A phenylalanine on a strand, with helices and loops nearby, is the landmark of this site on the dinitrogenase iron-molybdenum cofactor biosynthesis domain-containing protein from Draconibacterium. The binder is a 122-residue nanobody.

Target sequence: MKKVAIPIANKKISEYLCGCSHFAFYDMDTKNTTISKKEVIDFSNADEVRLWIKNNGITDLILHRIKKELIGIFTSEKINLFVGVPMVSAGQIIEAYRCGKLESDKKIITEITN

Starting nanobody: QVQLVESGGGSVQAGGSLRLSCAASGSNFRILDTGWYRQAPGKQRELVAAIYSDGSTYYADFVKGRFTISRDNAKNTVYLQMNSLKPEDTAVYYCKALIARGKSGVRIRYYWGQGTQVTVSS

The predicted pose of the binder on its target:
């Protein structure tokens, strides 16, 4: 079972996790979509991140940008992490995800390593 | 699936040298950065050296110019040349790589190797 999380700002994928207004959650088996309420999650705190993942049943996370420090946490929690996805609507992103067509901006991927 | 394999460990006398290799194998991946870590018995794992995608490097203070990290992109291999080895360098050495997989490298995660033992006798 896969449940995909996409952080949202201004009806598009958020540039960063910390700047999002909410999350869109997609259950890939049931095709249900849910929206998180506004919450403050300290993504620099590994225990808060682990609890958020467990409480929401997240398996996949799709992002535009990410701070490198978070990649280790998501790796240890076995999250399928996708980065560099264009700043478009969640609907467009989830359709590309379903079709195996997600692509990244290579400049964003390169930024992570610096 | 991507797999990291360390090699080149072993036993040497103090003042000796060893060259560790970290080879990545698999399909459809690119290595973004690689770090060497070590863990001595009863101690926490600590970063020794790293090489980043732009070719820049980092060295922990305790290596003091004795170790050199380098990479061969054609072989997907990162090396740690360890010179002037001391008994306190005795540890299991692990490589850790940030790897991008999939289309344009969209899927990102860290991978760890299994470790290679380095033993330096006085």
């Amino acid at each position: 079972m896969k449940k995909v999380a996409i952080p949202i700002a201004n009806k598009k994928i958020s540039e960063y996790l910390c700047g999002c207004s909410h999350f869109a959650f997609y259950d890939m088996d049931t095709k249900n979509t849910t929206i998180s309420k506004k919450e403050v999650i300290d993504f620099s705190n590994a225990d808060e991140v682990r609890l958020w993942i467990k409480n929401n049943g997240i398996t996949d996370l799709i992002l535009h940008r990410i701070k490198k420090e978070l990649i280790g946490i998501f790796t240890s929690e076995k999250i399928n992490l996708f980065v560099g996805v264009p700043m478009v609507s969640a609907g467009q992103i989830i359709e590309a995800y379903r079709c195996g067509k997600l692509e990244s901006d290579k400049k964003i991927i390169t930024e992570i390593t610096n | 699936q991507v797999q990291l394999v360390e090699s080149g460990g072993g036993s040497v006398q103090a003042g000796g040298s060893l060259r560790l290799s970290c080879a990545a194998s698999g399909s459809n991946f690119r290595i973004l950065d690689t770090g060497w870590y070590r863990q001595a018995p009863g101690k926490q794992r600590e970063l020794v050296a790293a090489i980043y995608s732009d070719g820049s490097t980092y060295y922990a203070d305790f290596v003091k110019g004795r170790f050199t990290i380098s990479r061969d992109n054609a072989k997907n291999t990162v090396y740690l040349q360890m010179n002037s080895l001391k008994p306190e360098d005795t540890a299991v050495y692990y490589c850790k790589a940030l790897i991008a997989r999939g289309k344009s490298g969209v899927r990102i995660r860290y991978y760890w190797g299994q470790g290679t033992q380095v033993t330096v006798s006085s």

Every structure here, and every gain or loss, is a computational estimate rather than a measurement. Residues are numbered sequentially along each chain, not by an antibody scheme.

At the start, the binder's CDR3 runs alongside the strand bearing that phenylalanine, target F82. Binder V106 and I108 form backbone hydrogen bonds with target V83 and L81, while binder Y110 lies against a helix at target I71 and G72. CDR1 and CDR2 add contacts with target K68, I109 and T113. Each trial mutates the baseline, meaning the best design so far, and is compared with it.

Q: Does the D33E variant lose or gain affinity relative to the baseline?

A: It gains predicted affinity and becomes the baseline. Binder D33, in CDR1, forms a salt bridge with target K68. Glutamate keeps that bridge and also reaches target T113, so its extra length plausibly suits the gap. The gain comes although binder R107 loses a hydrogen bond to target N80.

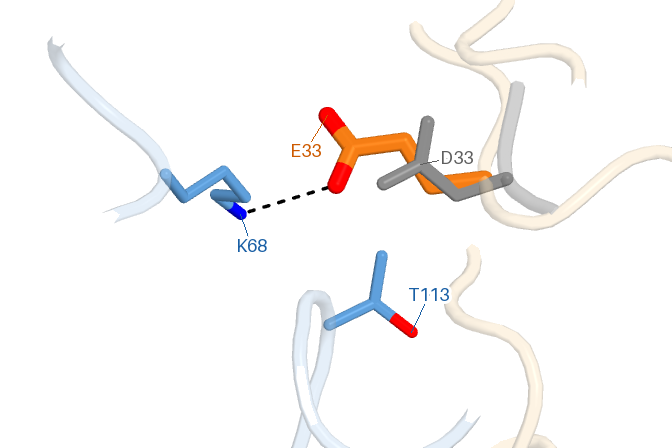
D33E is shown with the old side chain in gray, the new one in orange, and target K68 and T113 in blue. These views use one predicted model apiece and draw its polar contacts as dashes; the discussion ignores those that don't recur across predictions.

Q: Would G105E/I108L/R109Q compromise the binder's hold on the target?

A: Yes, severely, by prediction. In CDR3, leucine at 108 keeps the backbone bond to target L81 but loses target I71, and Q109 only grazes target T75, where arginine rests in the baseline. Position 105 stays marginal. Poorer packing against the helix is a likely cause, though no mutation is isolated.

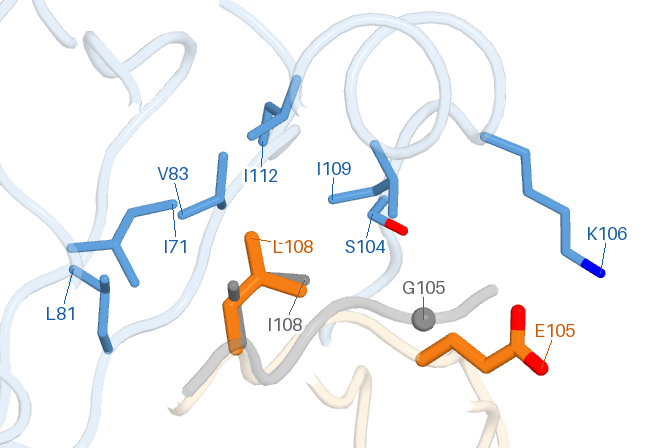
I108L and G105E appear with target I71, L81, V83 and S104.

Q: How does L32Y fare against the baseline?

A: It is predicted to fare far worse. Binder L32 touches target I109, and tyrosine extends that contact to target T110 and T113. Meanwhile, binder L98 and I108 both lose target I71. The larger ring may win contacts for CDR1 at the expense of more valuable ones in CDR3.

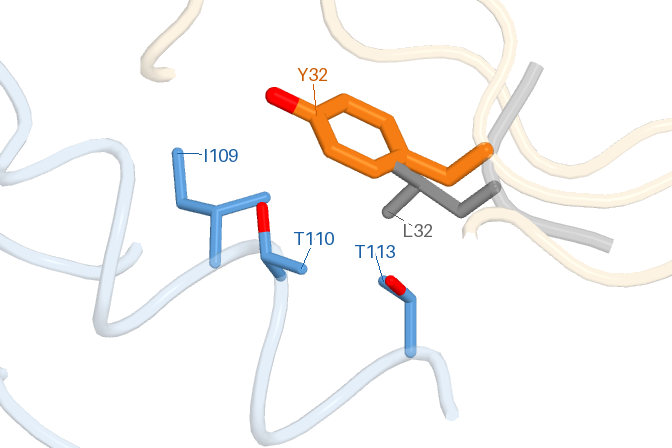
L32Y is drawn beside target I109, T110 and T113.

Q: How does Y110I affect the binder compared with the baseline?

A: It is expected to underperform by a wide margin. Binder Y110 covers target I71 and G72 and bonds through its backbone to target T75, whereas the variant cannot be placed reliably. A flat ring probably fits over a helix glycine better than a branched side chain does.

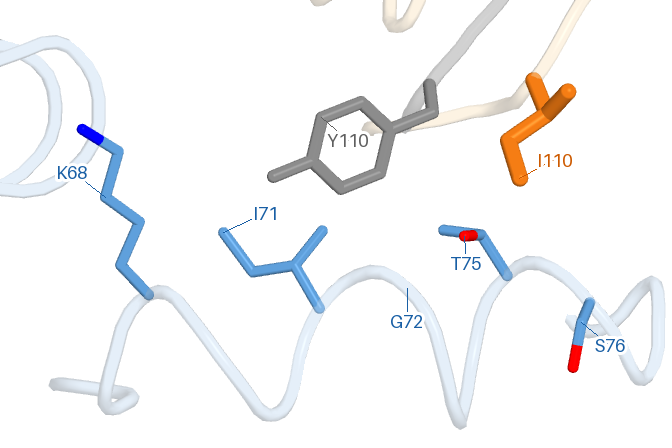
Y110I appears with target I71, G72 and T75.

Q: Before R30M/L32Y/Y52F goes on the order sheet, does it hurt binding?

A: Yes, predicted binding suffers. Binder position 30 gives up faint contacts with target I109 and T110, Y32 adds target T113, and F52 only skims target K68. Binder S53 moves its hydrogen bond from target T113 to N114, and binder I108 loses target I109. L32Y is a reasonable suspect, although it does more harm alone.

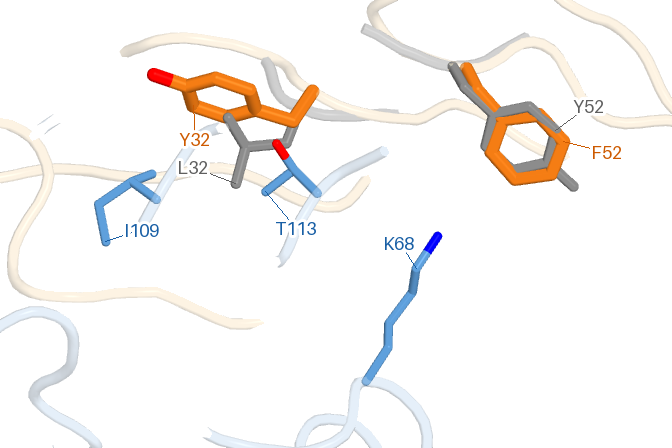
L32Y and Y52F are shown with target K68, I109 and T113.

Q: Any binding benefit from L32I/V106A/Y110N?

A: None; it is a large predicted liability, and no dependable complex emerges. In the baseline, binder L32 meets target I109, V106 nestles among target F82, L102, E103 and S104, and Y110 covers the helix at target I71. Shrinking the last two side chains probably removes too much nonpolar surface.

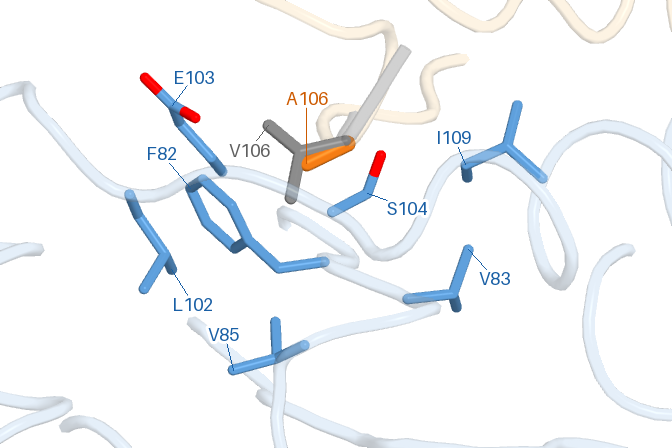
V106A is drawn among target F82, V83, L102, E103 and S104.

Q: Is affinity lost or gained with L32Q/E33Q/R107W?

A: Much is lost in the model. Binder Q32 trades target I109 for a hydrogen bond to target T113, and W107 touches target N80 as well as F82. Neutral Q33, however, cannot keep the salt bridge with target K68. The new contacts apparently fail to repay what CDR1 gives up.

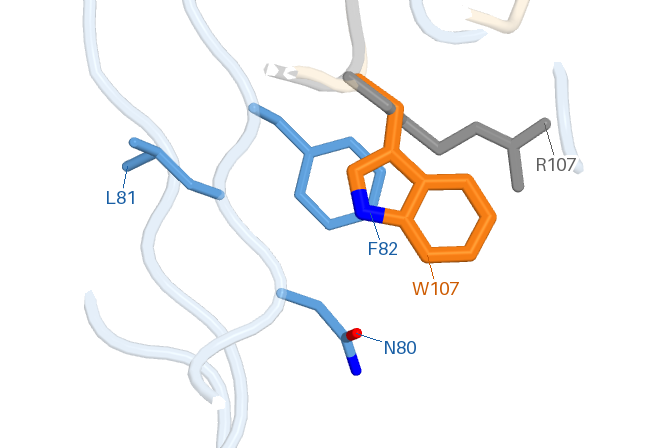
R107W appears beside target N80, L81 and F82.

Q: Is I108W likely to loosen the binder's grip?

A: Yes, the predicted grip is far weaker. Binder I108 fits among target I71, V83 and I109 while its backbone pairs with target L81. With tryptophan, the binding arrangement becomes uncertain. This hydrophobic hollow is probably too small for the double ring.

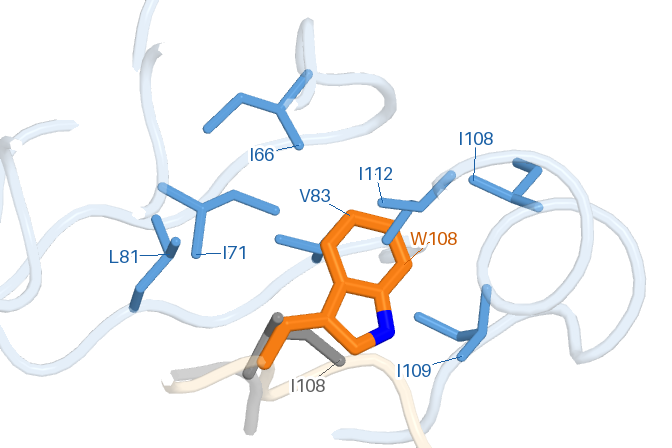
I108W, laid onto the earlier design's pose, is shown with target I71, L81, V83 and I109.

Q: How does S104T/R107K/I108R fare against the target?

A: Far worse than the baseline, by prediction. Binder S104 and R107 originally touch target S104 and F82 respectively, but the variant's contacts cannot be read with confidence. Placing a charged arginine in the nonpolar surroundings of binder position 108 is the likeliest problem, though the other mutations may contribute.

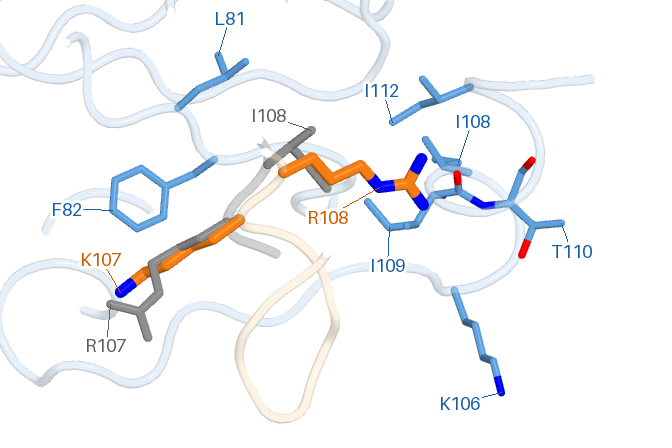
I108R and R107K, overlaid on the earlier pose, appear with target L81, F82, I109 and I112.

Q: How does Y110F measure up to the baseline?

A: It is predicted to fall far short. Phenylalanine retains the contacts with target I71 and G72 and the backbone bond to target T75, yet the binder shifts and its S104 loses packing against target S104. The tyrosine hydroxyl seems to matter, but the contacts do not explain why.

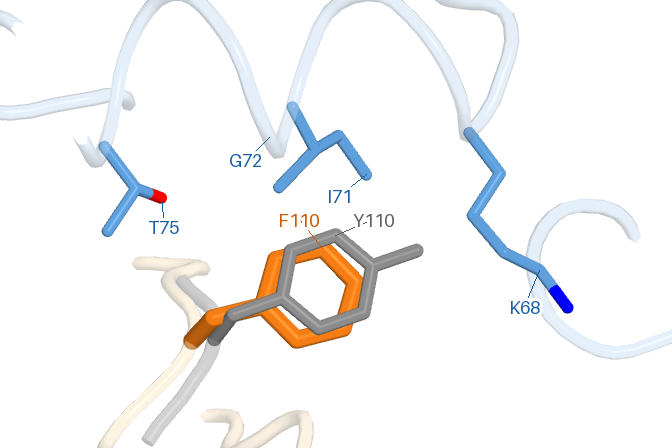
Y110F is drawn with target K68, I71, G72 and T75.

Q: Before anyone orders E33D/G105Q/I108L, does it harm binding?

A: Yes, modelled binding suffers greatly. Binder D33 keeps the bridge to target K68 but no longer reaches target T113, and Q105 remains peripheral. Binder L108 holds on to target L81 and V83 while losing I71 and I109, and the pose moves. Undoing D33E probably compounds a poorer fit at 108.

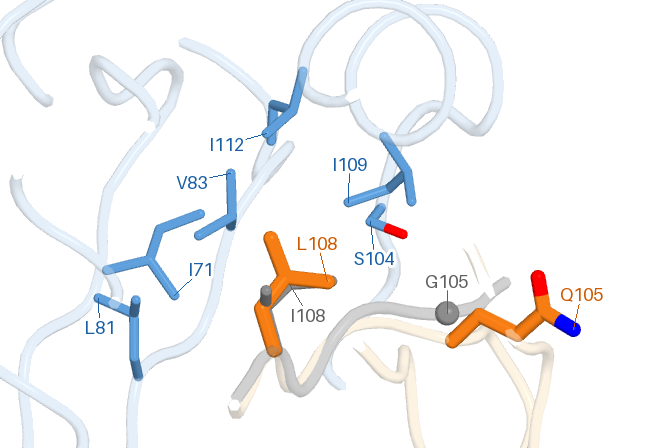
I108L and G105Q appear with target I71, V83, S104 and I109.

Q: Does Y52K/D54S/R107L bring any binding benefit?

A: Yes, a large predicted benefit, and all three mutations enter the baseline. In CDR2, where Y52 only brushes the target, K52 lies against target T113 and hydrogen-bonds to its backbone, although binder S53 loses its own bond to that residue. Position 54 makes no lasting contact before or after. Binder L107 rests on target F82, as arginine does. Lysine may suit the carbonyls exposed at a helix end, and leucine the nonpolar ring, but the credit cannot be divided.

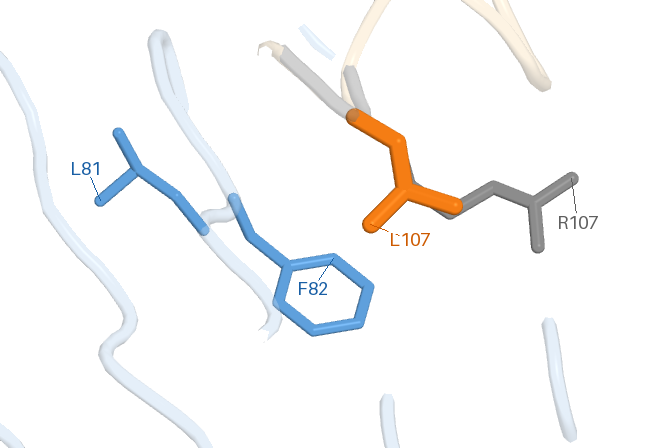
R107L is shown beside target L81 and F82.

Q: Does F29I/T34S/I108L raise or lower affinity relative to the baseline?

A: It lowers predicted affinity. Binder positions 29 and 34 stay out of the interface. At 108, isoleucine touches target I71, V83, I109 and I112, whereas leucine keeps only V83 and the backbone bond to target L81. Binder R109 gains a bond to the backbone of target I79, apparently too little compensation. Branching at 108 seems important, though indirect effects from CDR1 remain possible.

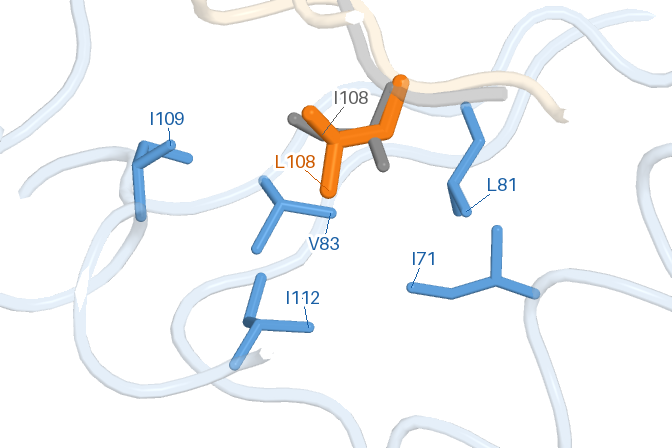
I108L is drawn among target I71, L81, V83, I109 and I112.

Q: Would L98M/L107F/I108R weaken the hold on the target?

A: Yes, the expected hold is far weaker, with no trustworthy placement of the binder. These CDR3 positions form a hydrophobic patch, with L98 on target I71, L107 on target F82, and I108 in the hollow. Arginine at 108 is again the main suspect, though it is not tested alone.

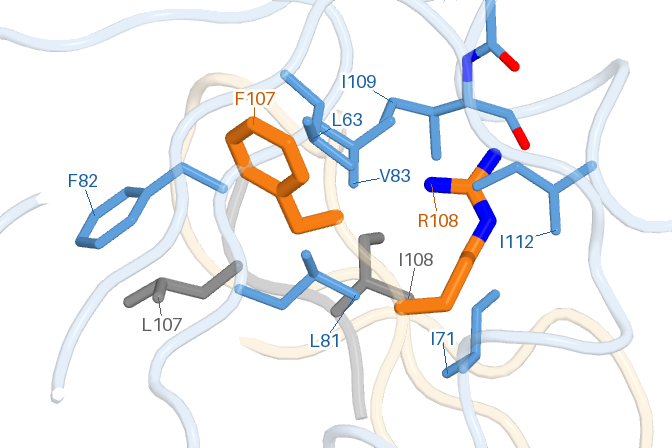
I108R and L107F, superimposed on the earlier pose, appear with target I71, F82, V83 and I112.

Q: Briefly, how does E33W/K103H/L107M fare?

A: It is predicted to fare worse than the baseline. Binder W33 forfeits the salt bridge with target K68 and scarcely reaches target T113. Binder position 103 switches from target E103 to K101, while M107 stays on target F82. Losing the charge pair plausibly accounts for part of the decline.

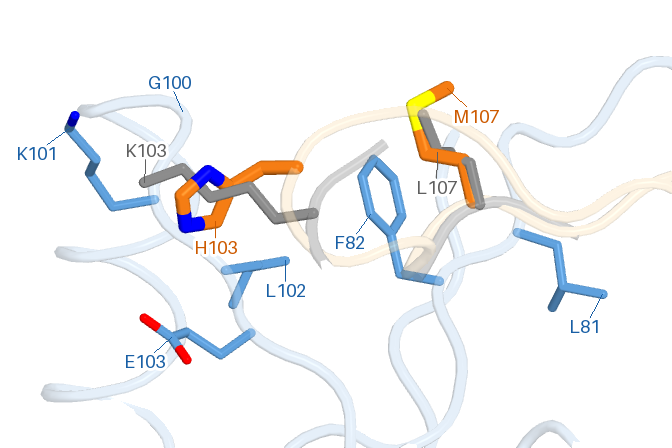
K103H and L107M are shown with target F82, K101 and E103.

Q: How does R101E/K103R/G105P perform next to the baseline?

A: It is predicted to outperform it, and becomes the new baseline. Where binder K103 simply touches target E103, R103 forms a salt bridge with it and pairs its backbone with that of target S104. Binder G105 has little contact, but P105 settles against target F82, Y97 and L102. Position 101 stays clear of the target, and binder K52 and S104 shed some contacts. Proline may both cover this nonpolar patch and stiffen CDR3, though its share of the gain is unknown.

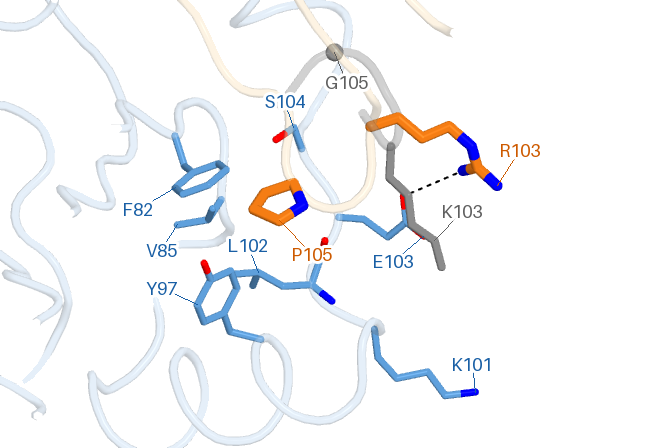
K103R and G105P appear with target F82, Y97, L102, E103 and S104.

Q: If V106L/I108E/R109V were ordered, would binding suffer?

A: Yes, heavily, according to the prediction, and the bound position is left unresolved. Binder V106 and I108 supply the backbone pairing with target V83 and L81, and R109 leans on target T75. Burying a glutamate at 108 would probably be costly and could unsettle that pairing.

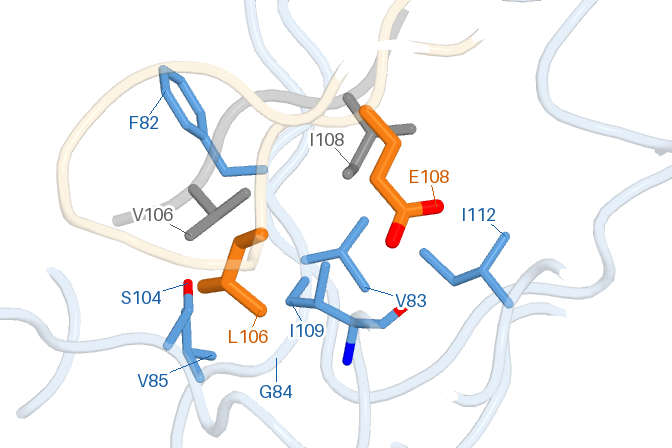
V106L and I108E, laid onto the earlier pose, are drawn with target V83, S104, I109 and I112.

Q: Any advantage in L107G/I108T/Y110L?

A: None; it is a major computed liability, with no reliable bound structure. Glycine removes the side chain that lies on target N80 and F82, threonine brings polarity toward target I71 and V83, and leucine replaces the ring over target G72. Any of these could contribute.

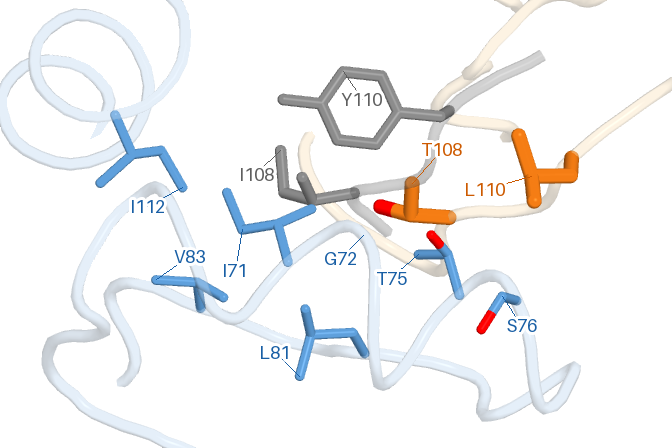
I108T and Y110L are shown with target I71, G72, T75 and V83.

Q: Does the P105D/I108L/R109N variant lose or gain affinity?

A: It loses a great deal of predicted affinity, so the baseline stands. Binder D105 leaves the patch of target F82, Y97 and L102. Binder L108 keeps target I71 and V83 but loses I109 and I112, and N109 hardly reaches target T75. The backbone bonds from binder R103 and V106 to target S104 also disappear, and new contacts from binder S104 do not appear to compensate.

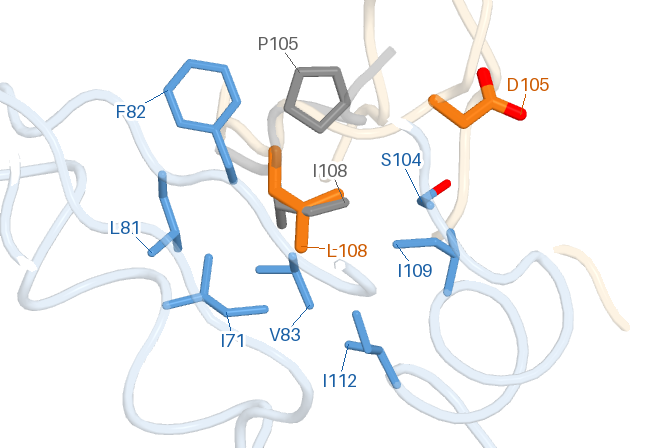
I108L and P105D appear with target I71, F82, V83, I109 and I112.

The best design overall is the baseline set in trial 16, carrying D33E/Y52K/D54S/R101E/K103R/G105P/R107L. It is predicted to bind far better than the starting nanobody, and its interface is modelled with confidence.

Final nanobody: QVQLVESGGGSVQAGGSLRLSCAASGSNFRILETGWYRQAPGKQRELVAAIKSSGSTYYADFVKGRFTISRDNAKNTVYLQMNSLKPEDTAVYYCKALIAEGRSPVLIRYYWGQGTQVTVSS

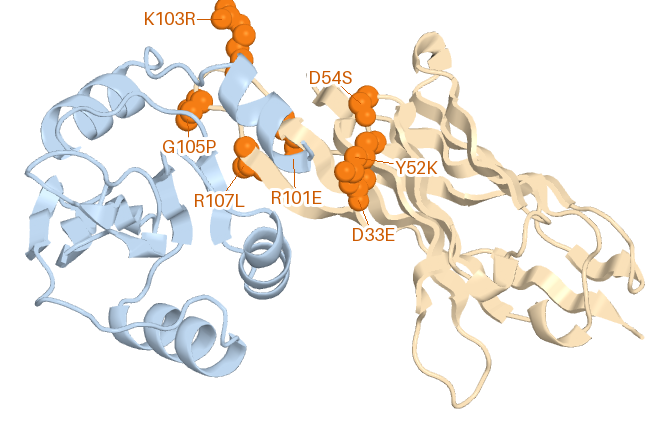
The whole final complex shows the target in pale blue and the binder in pale orange, with side chains that differ from the start as orange spheres.

For this target, the predictions favor a CDR3 that pairs with target V83 and L81 through the backbone of binder V106 and I108, surrounded by closely fitted side chains. The clearest preferences are isoleucine at binder 108, among target I71, V83, I109 and I112, and tyrosine at binder 110, over target I71 and G72. Every variant that alters either fares worse, although at 108 only tryptophan is tested alone.

Around this core, the predictions favor glutamate at binder 33 for target K68 and leucine at binder 32 for target I109. With support only from combined mutations, they also favor lysine at 52 for the backbone of target T113, arginine at 103 for target E103, and nonpolar proline and leucine at 105 and 107 around target F82.

They argue against charge, extra bulk or altered branching at binder 108, even the loss of a hydroxyl at 110, tyrosine at 32, and removal of the acid at 33. Added contacts at the rim seem to be worth little when the hydrophobic core loosens in exchange.